# Minibinder design against a Lachnospiraceae Hpt domain

The target was an Hpt domain from Lachnospiraceae.

Target sequence: MRKFLLKFLDDKSYADLERTLSEGDYKEAFRAAHTLKGVCQNLSLISIYQVSSQLTEELRNEDTAVPGNPNISDYMSKVTAEYHKTIEAIQELE

Starting binder, 93 residues: SEEDEEEIDELIRQIKELLRELDEALDNGAPEDEIDEIVREILALLRELRYLSRKSGVDKNIVIQLVLAYLMMVAGDAFEDEINELMQEVNSN

Co-folded model of the target and the binder:
Amino acid sequence: MRKFLLKFLDDKSYADLERTLSEGDYKEAFRAAHTLKGVCQNLSLISIYQVSSQLTEELRNEDTAVPGNPNISDYMSKVTAEYHKTIEAIQELE
Amino acid sequence: SEEDEEEIDELIRQIKELLRELDEALDNGAPEDEIDEIVREILALLRELRYLSRKSGVDKNIVIQLVLAYLMMVAGDAFEDEINELMQEVNSN
Repeated sequence: MRKFLLKFLDDKSYADLERTLSEGDYKEAFRAAHTLKGVCQNLSLISIYQVSSQLTEELRNEDTAVPGNPNISDYMSKVTAEYHKTIEAIQELE
Repeated sequence: SEEDEEEIDELIRQIKELLRELDEALDNGAPEDEIDEIVREILALLRELRYLSRKSGVDKNIVIQLVLAYLMMVAGDAFEDEINELMQEVNSN
């Protein structure tokens, strides 16, 4: 169980996503969001998988991966909320 | 209620103990019947946790999802249908 949970705790893609979005590096933000989506899919974390998938699609194309796109900030807000809920759930199981 | 929260905490403690027991049994190559009995006990407690979580409004869905995902990985060949059923119930509300 602990090694299974460490897959999520040791993954750096959320931190990378947060950093790259703040820097305006939308290509690296896409890669980070795509990695986070894959980790969440592997762990069957449906809620964070769904919102990270929405964010991934919004970051995929240069037409939408732009500063001020309200969908990016909205999806990232939901990813952040689900990420922290997931961390709290992991802490309960430790 | 405060009583429901205490029951939730106790259920989570019991689930954690059974998960530790499951991990030891898996590490030691225990017989399939022993593994299956531990998994059934965990699934029963997860259903109780889901009931209390819904009744109390104390959201434990992600805890339940994490344990079910782990059970799918280690026991999915024997319990896939029951794990998927409970996962769908958790995700639908």

All structures and changes in binding described here were predicted by computation, not measured.

## 1. K16H/D23A

In the binder's first helix, Lys16 packed against target Glu92 and Leu93 and hydrogen-bonded to the backbone of Glu92 and Glu94. Binder Asp23 bonded to the backbone of target Met1. Given K16H/D23A, predicted binding dropped.

His16 bonded only to the target's Leu93 backbone, and Ala23 made no steady contact. Weaker anchoring at both ends of the target chain may explain the result. The starting design remained the parent, the design on which the next mutations were made.

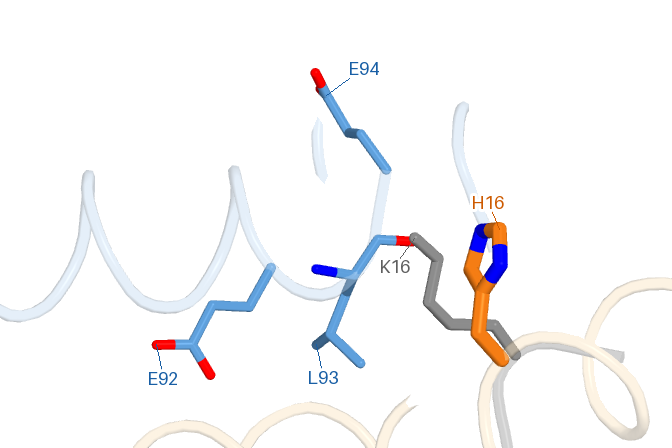
K16H near target Glu92, Leu93 and Glu94, with the old side chain gray, the new one orange and target residues blue. Only one of the repeated predictions is pictured each time, with dashes for its possible hydrogen bonds; the text goes by what most predictions agree on, which may be fewer bonds.

## 2. D9R/I62A

Binder Asp9, in helix 1, had no steady target contact, while Ile62, in helix 3, lay against target Lys85, Thr86 and Ala89. The change to D9R/I62A brought a predicted improvement.

Arg9 also stayed off the target, and Ala62 touched only Lys85. Binder Val63, Gln65 and Ala69 gained contacts with target Glu92, Ser47 and Ser44, respectively. Less bulk at position 62 may have let helix 3 settle differently, though neither mutation was tested alone. This design became the parent.

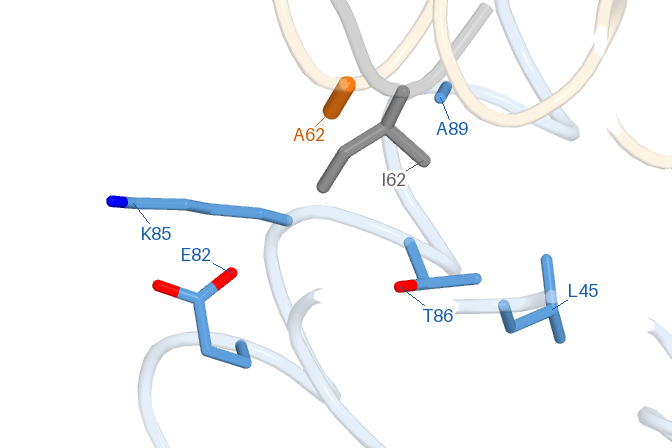
I62A with target Leu45, Glu82, Lys85, Thr86 and Ala89.

## 3. K16F/L66D

Binder Lys16 held the target's C-terminal backbone, and Leu66, in helix 3, sat among target Leu5, Ala89, Ile90 and Leu93. With K16F/L66D, the binder was expected to bind far less avidly.

The complex could not be modelled with confidence. Placing a carboxylate in a hydrophobic patch was a plausible cause, although Phe16 may have contributed. The parent was kept.

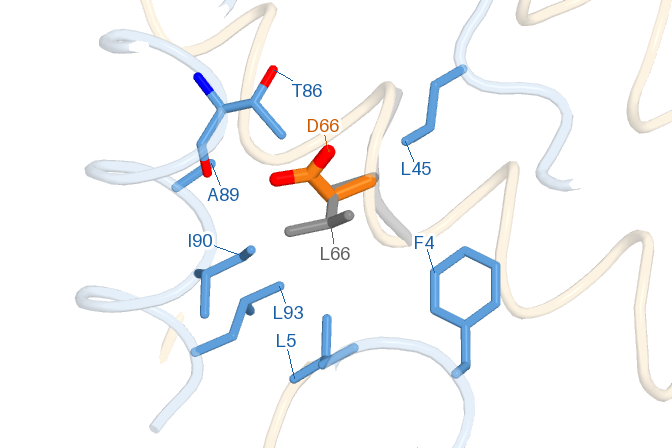
L66D, laid onto the parent's pose, with target Phe4, Leu5, Leu45, Thr86, Ala89, Ile90 and Leu93.

## 4. A62G/A69E

In helix 3, binder Ala62 touched target Lys85, and Ala69 rested on target Phe4 and Ser44. Computed binding fell with A62G/A69E.

Gly62 only grazed the target. Glu69 left Phe4 for target Leu45 and Ile46, hydrogen-bonding to Ile46 and Ser47, while binder Met87 and Asn91 lost contacts with those last two residues. The new bonds may not have repaid the displacement, and glycine tends to destabilize helices. Neither mutation was retained.

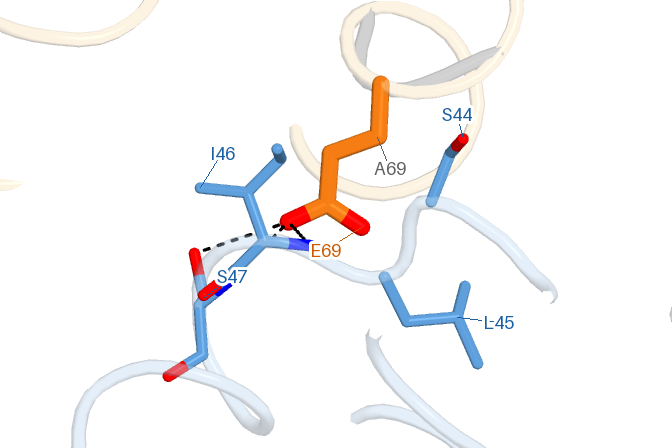
A69E with target Ser44, Leu45, Ile46 and Ser47, the parent laid onto the new pose.

## 5. A62S/Y70R

Binder Ala62 lay against target Lys85. Tyr70, further along helix 3, packed on target Met1 and Phe4 and hydrogen-bonded to the Met1 backbone. The predicted outcome of A62S/Y70R was a decline.

Ser62 and Arg70 kept the same packing partners, but the bond to Met1 disappeared. A flexible, charged side chain probably covered these hydrophobic residues less well than a ring, though the serine could also have played a part. The parent stood.

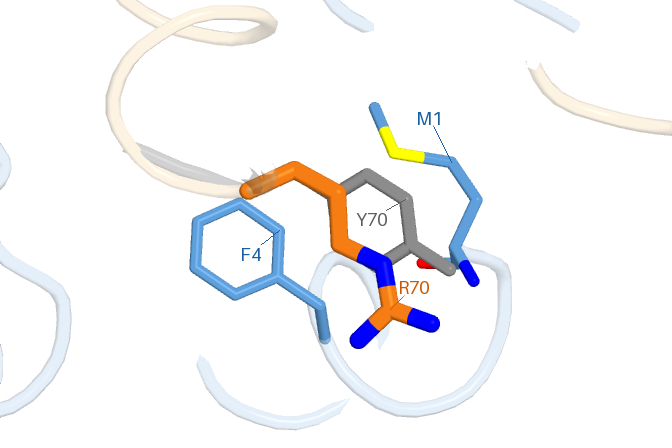
Y70R beside target Met1 and Phe4.

## 6. K16L/M72K

Binder Lys16 bonded to the backbone of target Glu92 and Glu94 and packed on Leu93, while Met72, in helix 3, touched target Ser44. With K16L/M72K, the binder was predicted to bind about as avidly as before.

Leu16 kept the Leu93 packing without the hydrogen bonds, and Lys72 scarcely reached Ser44. Those bonds therefore appeared dispensable, at least when an aliphatic side chain covered Leu93. The parent was unchanged.

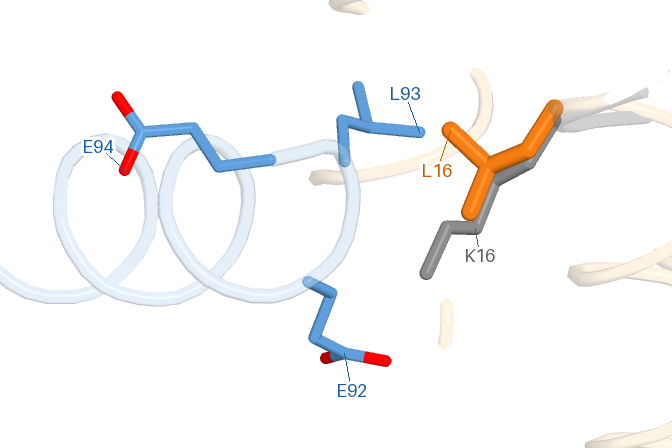
K16L with target Glu92, Leu93 and Glu94.

## 7. A69M/M87R

Binder Ala69 sat against target Phe4 and Ser44, and Met87, late in helix 3, against target Ile46. Given A69M/M87R, predicted binding dropped sharply.

Met69 touched Ser44 but not Phe4, and Arg87 left Ile46. Binder Gln65 and Asn91 both lost their bonds to target Ser47. Extra bulk at 69 may have pushed the helix away, while the arginine gave up a hydrophobic contact. Both mutations were discarded.

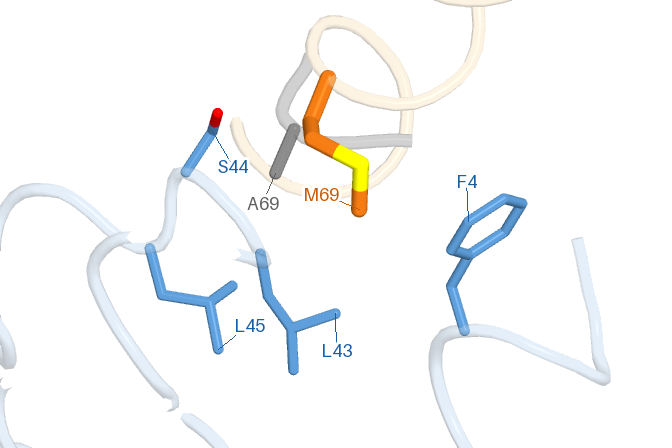
A69M with target Phe4, Leu43, Ser44 and Leu45.

## 8. E24D/A69I

Binder Glu24, in helix 1, made no steady target contact, whereas Ala69 met target Phe4 and Ser44. The change to E24D/A69I produced a large computed decline.

Asp24 stayed clear of the target. Ile69 added target Leu45 to its partners, but binder Asp23 lost target Met1 and binder Ala62 lost target Lys85. The branched side chain seemed to act as a wedge, gaining locally at the expense of distant contacts. The parent was kept.

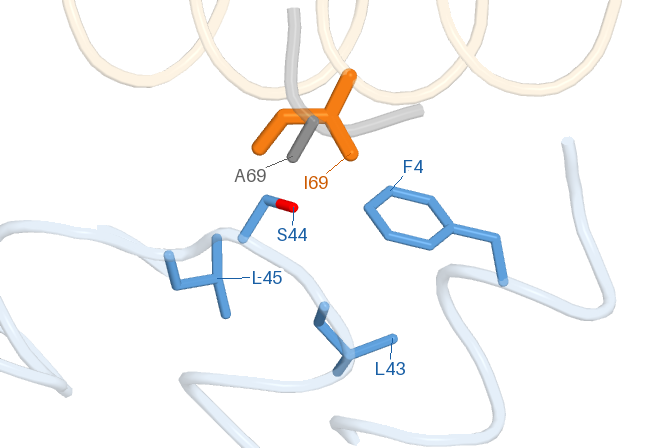
A69I with target Phe4, Leu43, Ser44 and Leu45.

## 9. K16M/A69S

Binder Lys16 engaged target Glu92, Leu93 and Glu94, and Ala69 faced target Phe4 and Ser44. With K16M/A69S, the binder was expected to bind less avidly.

Met16 packed on Leu93 and Glu94 without hydrogen bonds. Ser69 kept alanine's partners and added a bond to the Ser44 backbone. Since leucine had been tolerated at 16, suspicion fell on a polar hydroxyl beside Phe4, but the contacts did not settle the matter. Neither mutation was carried forward.

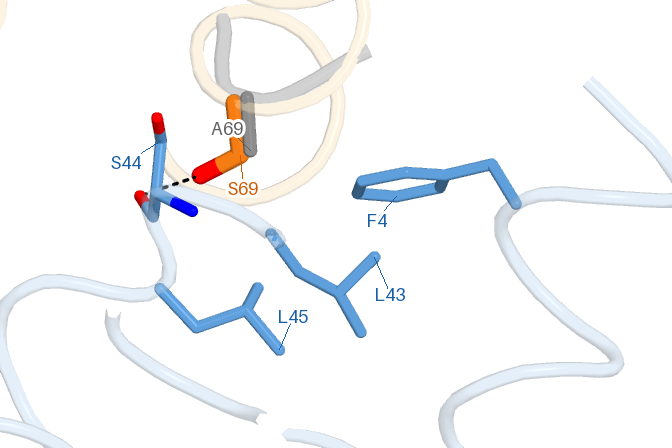
A69S with target Phe4, Leu43, Ser44 and Leu45.

## 10. L66K/A69D

Binder Leu66 occupied the patch formed by target Leu5, Ala89, Ile90 and Leu93, with Ala69 a turn away on target Phe4 and Ser44. Modelled binding fell steeply with L66K/A69D.

Lys66 moved to target Leu45 and Thr86, and Asp69 to target Ile46, bonding to its backbone. Both had left their original partners, probably because charged groups are costly to bury against hydrophobic surface. The parent stood.

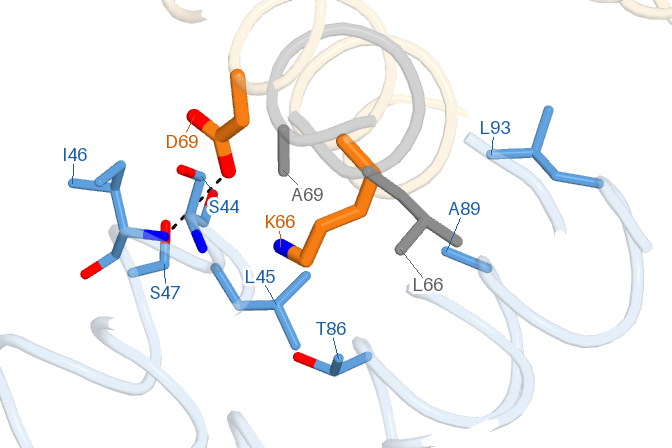
L66K and A69D with target Ser44, Leu45, Ile46, Ser47, Thr86, Ala89 and Leu93.

## 11. Q65I/A69W

Binder Gln65, in helix 3, hydrogen-bonded to the side chain and backbone of target Ser47. Binder Ala69 touched target Phe4 and Ser44. The predicted outcome of Q65I/A69W was a severe decline.

Ile65, whose side chain cannot form such bonds, packed on target Ser44 and Leu45, while Trp69 spread over target Phe4, Asn42 and Leu43. Binder Ala62 and Met87 lost their contacts, suggesting that helix 3 had shifted to accommodate the ring. The pair was rejected.

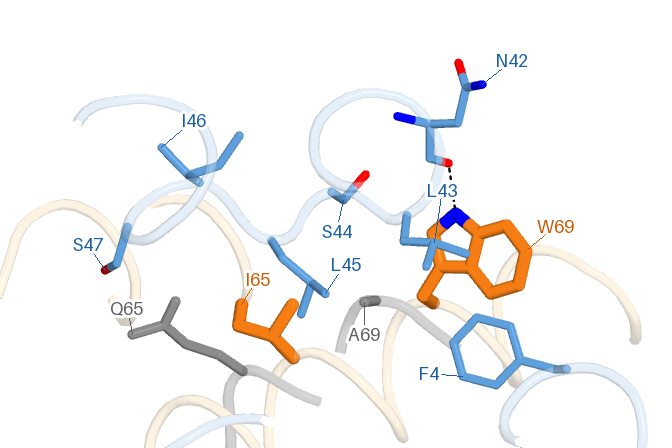
A69W and Q65I with target Phe4, Asn42, Leu43, Ser44, Leu45, Ile46 and Ser47.

## 12. D23M/V63L

Binder Asp23 packed on target Met1 and bonded to its backbone. Val63, in helix 3, lay on target Ala89, Glu92 and Leu93. With D23M/V63L, the binder was predicted to bind less avidly.

Met23 kept the packing but lost the bond, and Leu63 no longer touched Ala89. A new salt bridge between binder Asp59 and target Lys85 apparently did not compensate. Either mutation could have been responsible, and the parent was kept.

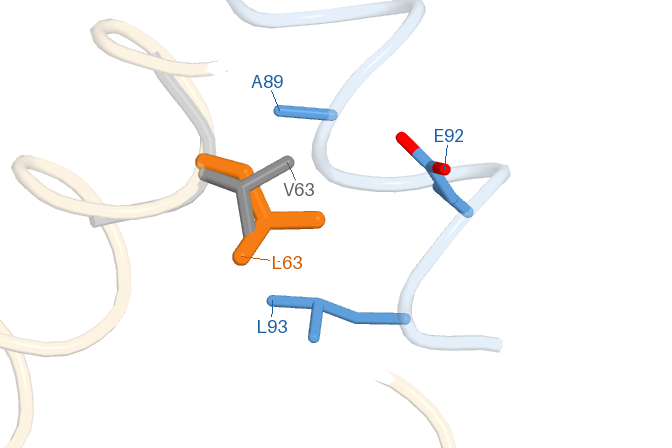
V63L with target Ala89, Glu92 and Leu93.

## 13. E24D/Y70F

Binder Glu24 lay outside the interface, and Tyr70 covered target Met1 and Phe4 while bonding to the Met1 backbone. Given E24D/Y70F, predicted binding stayed roughly level.

Phe70 preserved the packing without the bond, suggesting that the ring mattered more than the hydroxyl. Asp24 again made no steady contact, and its apparent harmlessness pointed to A69I as the cause of the decline in step 8. The parent was unchanged.

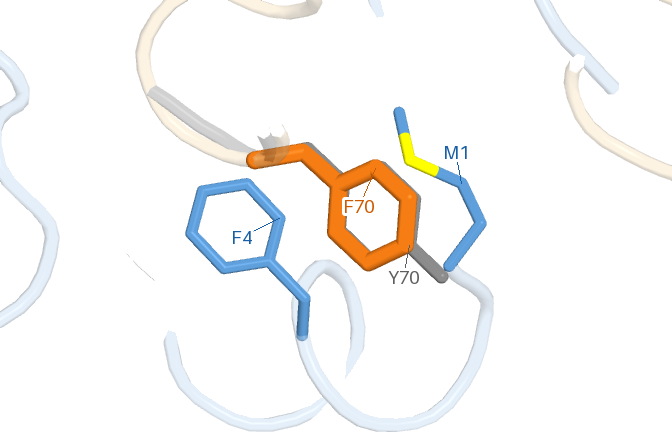
Y70F beside target Met1 and Phe4.

## 14. D23Y/A69H

Binder Asp23 held target Met1, and Ala69 rested on target Phe4 and Ser44. The change to D23Y/A69H brought a large predicted decline.

Tyr23 had no steady partner. His69 packed on target Phe4 and Leu43 and bonded to Ser44, but binder Ala62 lost target Lys85 and binder Gln65 lost a bond to target Ser47. Crowding at 69 may have compounded the loss of the Met1 anchor. Neither mutation was retained.

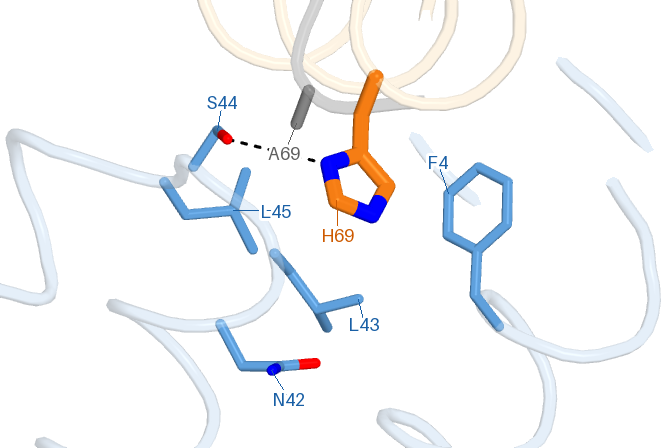
A69H with target Phe4, Asn42, Leu43, Ser44 and Leu45.

## 15. K16Y/Y70K

Binder Lys16 bonded to the target's C-terminal backbone, and Tyr70 lay over Met1 and Phe4 at the target's N-terminus. With K16Y/Y70K, the binder was expected to bind much less avidly.

Tyr16 packed on target Leu93 and Glu94, and Lys70 on Met1 and Phe4, neither making hydrogen bonds. Steps 6 and 13 had tolerated losing those bonds separately, so a positive charge in place of the ring at 70, or aromatic bulk at 16, seemed a likelier cause. The parent stood.

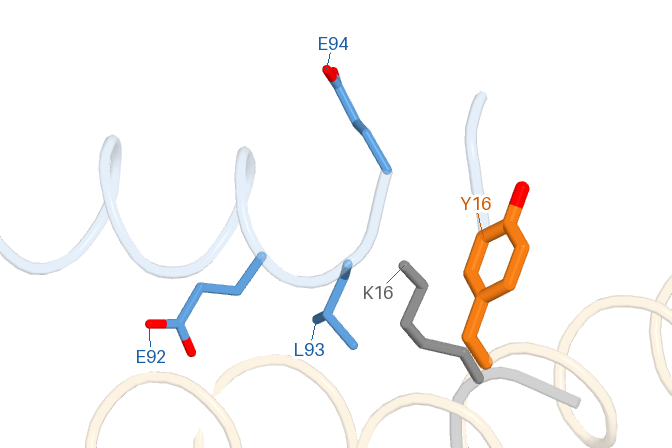
K16Y with target Glu92, Leu93 and Glu94.

## 16. K60G/V67Y

Binder Lys60, in the loop before helix 3, formed a salt bridge with target Glu92, and binder Val67 touched target Leu93. Given K60G/V67Y, computed binding dropped sharply.

Gly60 lost the bridge. Tyr67 reached target Met1 as well as Leu93, but binder Val63 came off Leu93 and binder Lys16 lost its bond to target Glu94. Both the missing charge pair and crowding around Leu93 were plausible causes. The mutations were discarded.

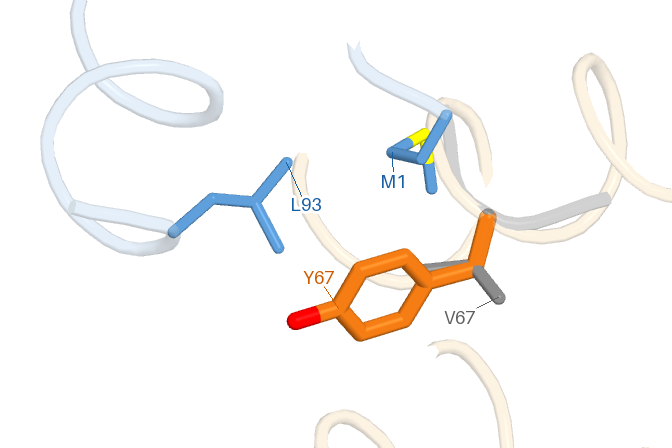
V67Y with target Met1 and Leu93.

## 17. D23N/L66M

Binder Asp23 bonded to the backbone of target Met1, and Leu66 packed among target Leu5, Ala89, Ile90 and Leu93. The predicted outcome of D23N/L66M was a decline.

Asn23 only brushed Met1, perhaps because a neutral amide is less attracted to the chain's positively charged N-terminus. Met66 stayed in the patch, trading Ala89 for target Phe4 and Leu45. The decline was milder than in the steps that put a charge at 66, but the parent was kept.

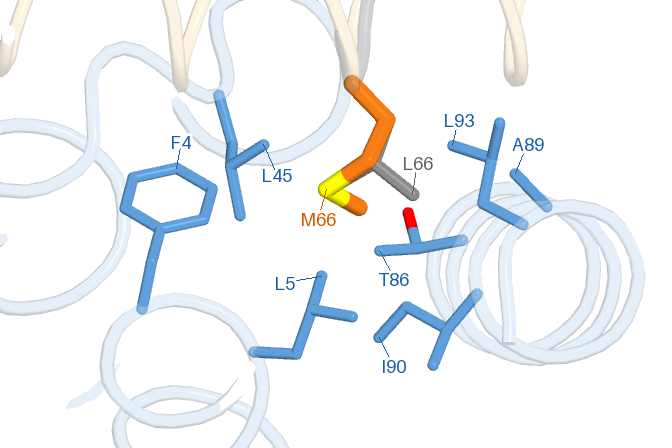
L66M with target Phe4, Leu5, Leu45, Thr86, Ala89, Ile90 and Leu93.

## 18. L19R/A69V

Binder Leu19, in helix 1, lightly touched target Met1 and Leu93, while Ala69 met target Phe4 and Ser44. With L19R/A69V, the binder was predicted to bind far less avidly.

Arg19 packed on Met1 and bonded to the Leu93 backbone, and Val69 kept alanine's partners. However, binder Asp23 lost Met1, as it had with isoleucine at 69, and binder Leu66 lost target Leu5. Even valine may have been too bulky, though the arginine could also have disturbed Met1. The pair was rejected.

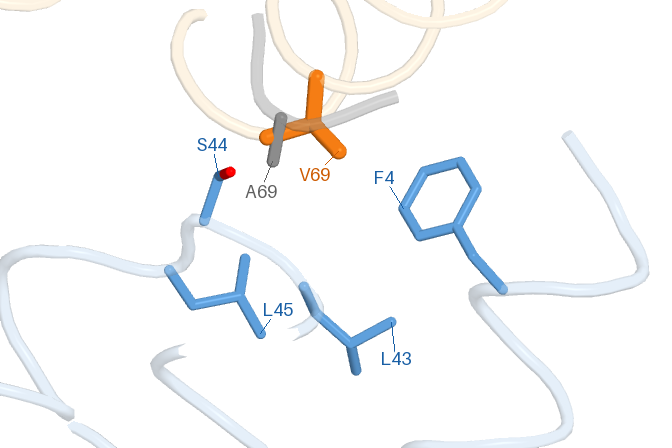
A69V with target Phe4, Leu43, Ser44 and Leu45.

## 19. Q65E/M73E

Binder Gln65 hydrogen-bonded to target Ser47, and Met73, in helix 3, packed on target Phe4. Given Q65E/M73E, predicted binding rose.

Glu65 kept the Ser47 bonds, packed against that residue and added a bond to the target's Ile46 backbone. Glu73 still touched Phe4 and formed a salt bridge with target Lys7. Each carboxylate had found a suitable partner, backbone NH groups at a helix start or a lysine, so either or both may have helped. Both mutations were carried forward.

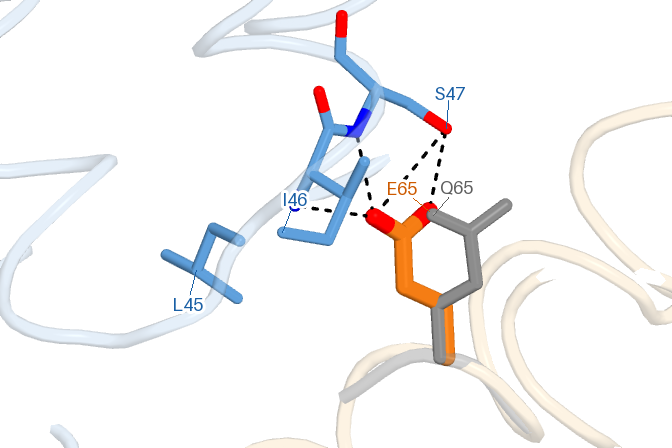
Q65E with target Leu45, Ile46 and Ser47.

## The best design and what the target favored

The best design was D9R/I62A/Q65E/M73E, which had a confidently modelled interface and was predicted to bind better than the start.

Final sequence: SEEDEEEIRELIRQIKELLRELDEALDNGAPEDEIDEIVREILALLRELRYLSRKSGVDKNAVIELVLAYLMEVAGDAFEDEINELMQEVNSN

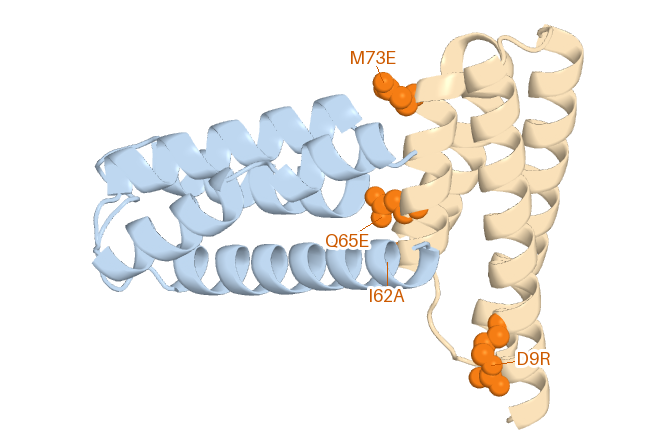
The whole final complex, with the target pale blue, the binder pale orange and side chains that differ from the start as orange spheres.

Because mutations came in pairs, preferences at single positions remained inferences. The predictions favored a close-fitting hydrophobic face on binder helix 3. Leu66 covered target Leu5, Ala89, Ile90 and Leu93, flanked by compact valines at 63 and 67. Position 70 suited an aromatic ring over target Met1 and Phe4. Alanine did best at 62 and at 69, where every replacement, even serine or valine, was part of a poorer design.

Around this core, the predictions favored polar groups with specific partners: binder Asp23 at target Met1, Lys60 at target Glu92, Glu65 at the target's Ile46 backbone and Ser47, and Glu73 at target Lys7. Binder position 16 accepted lysine or leucine against target Leu93, and binder Met87 and Asn91 extended the interface over target Ile46 and Ser47.

The changes to avoid, on these predictions, were added bulk or polarity at binder position 69, charge at 66, a basic residue at 70, rings at 16 and loss of the carboxylate at 23. Extra contacts from a larger side chain tended to come at the cost of the fit elsewhere.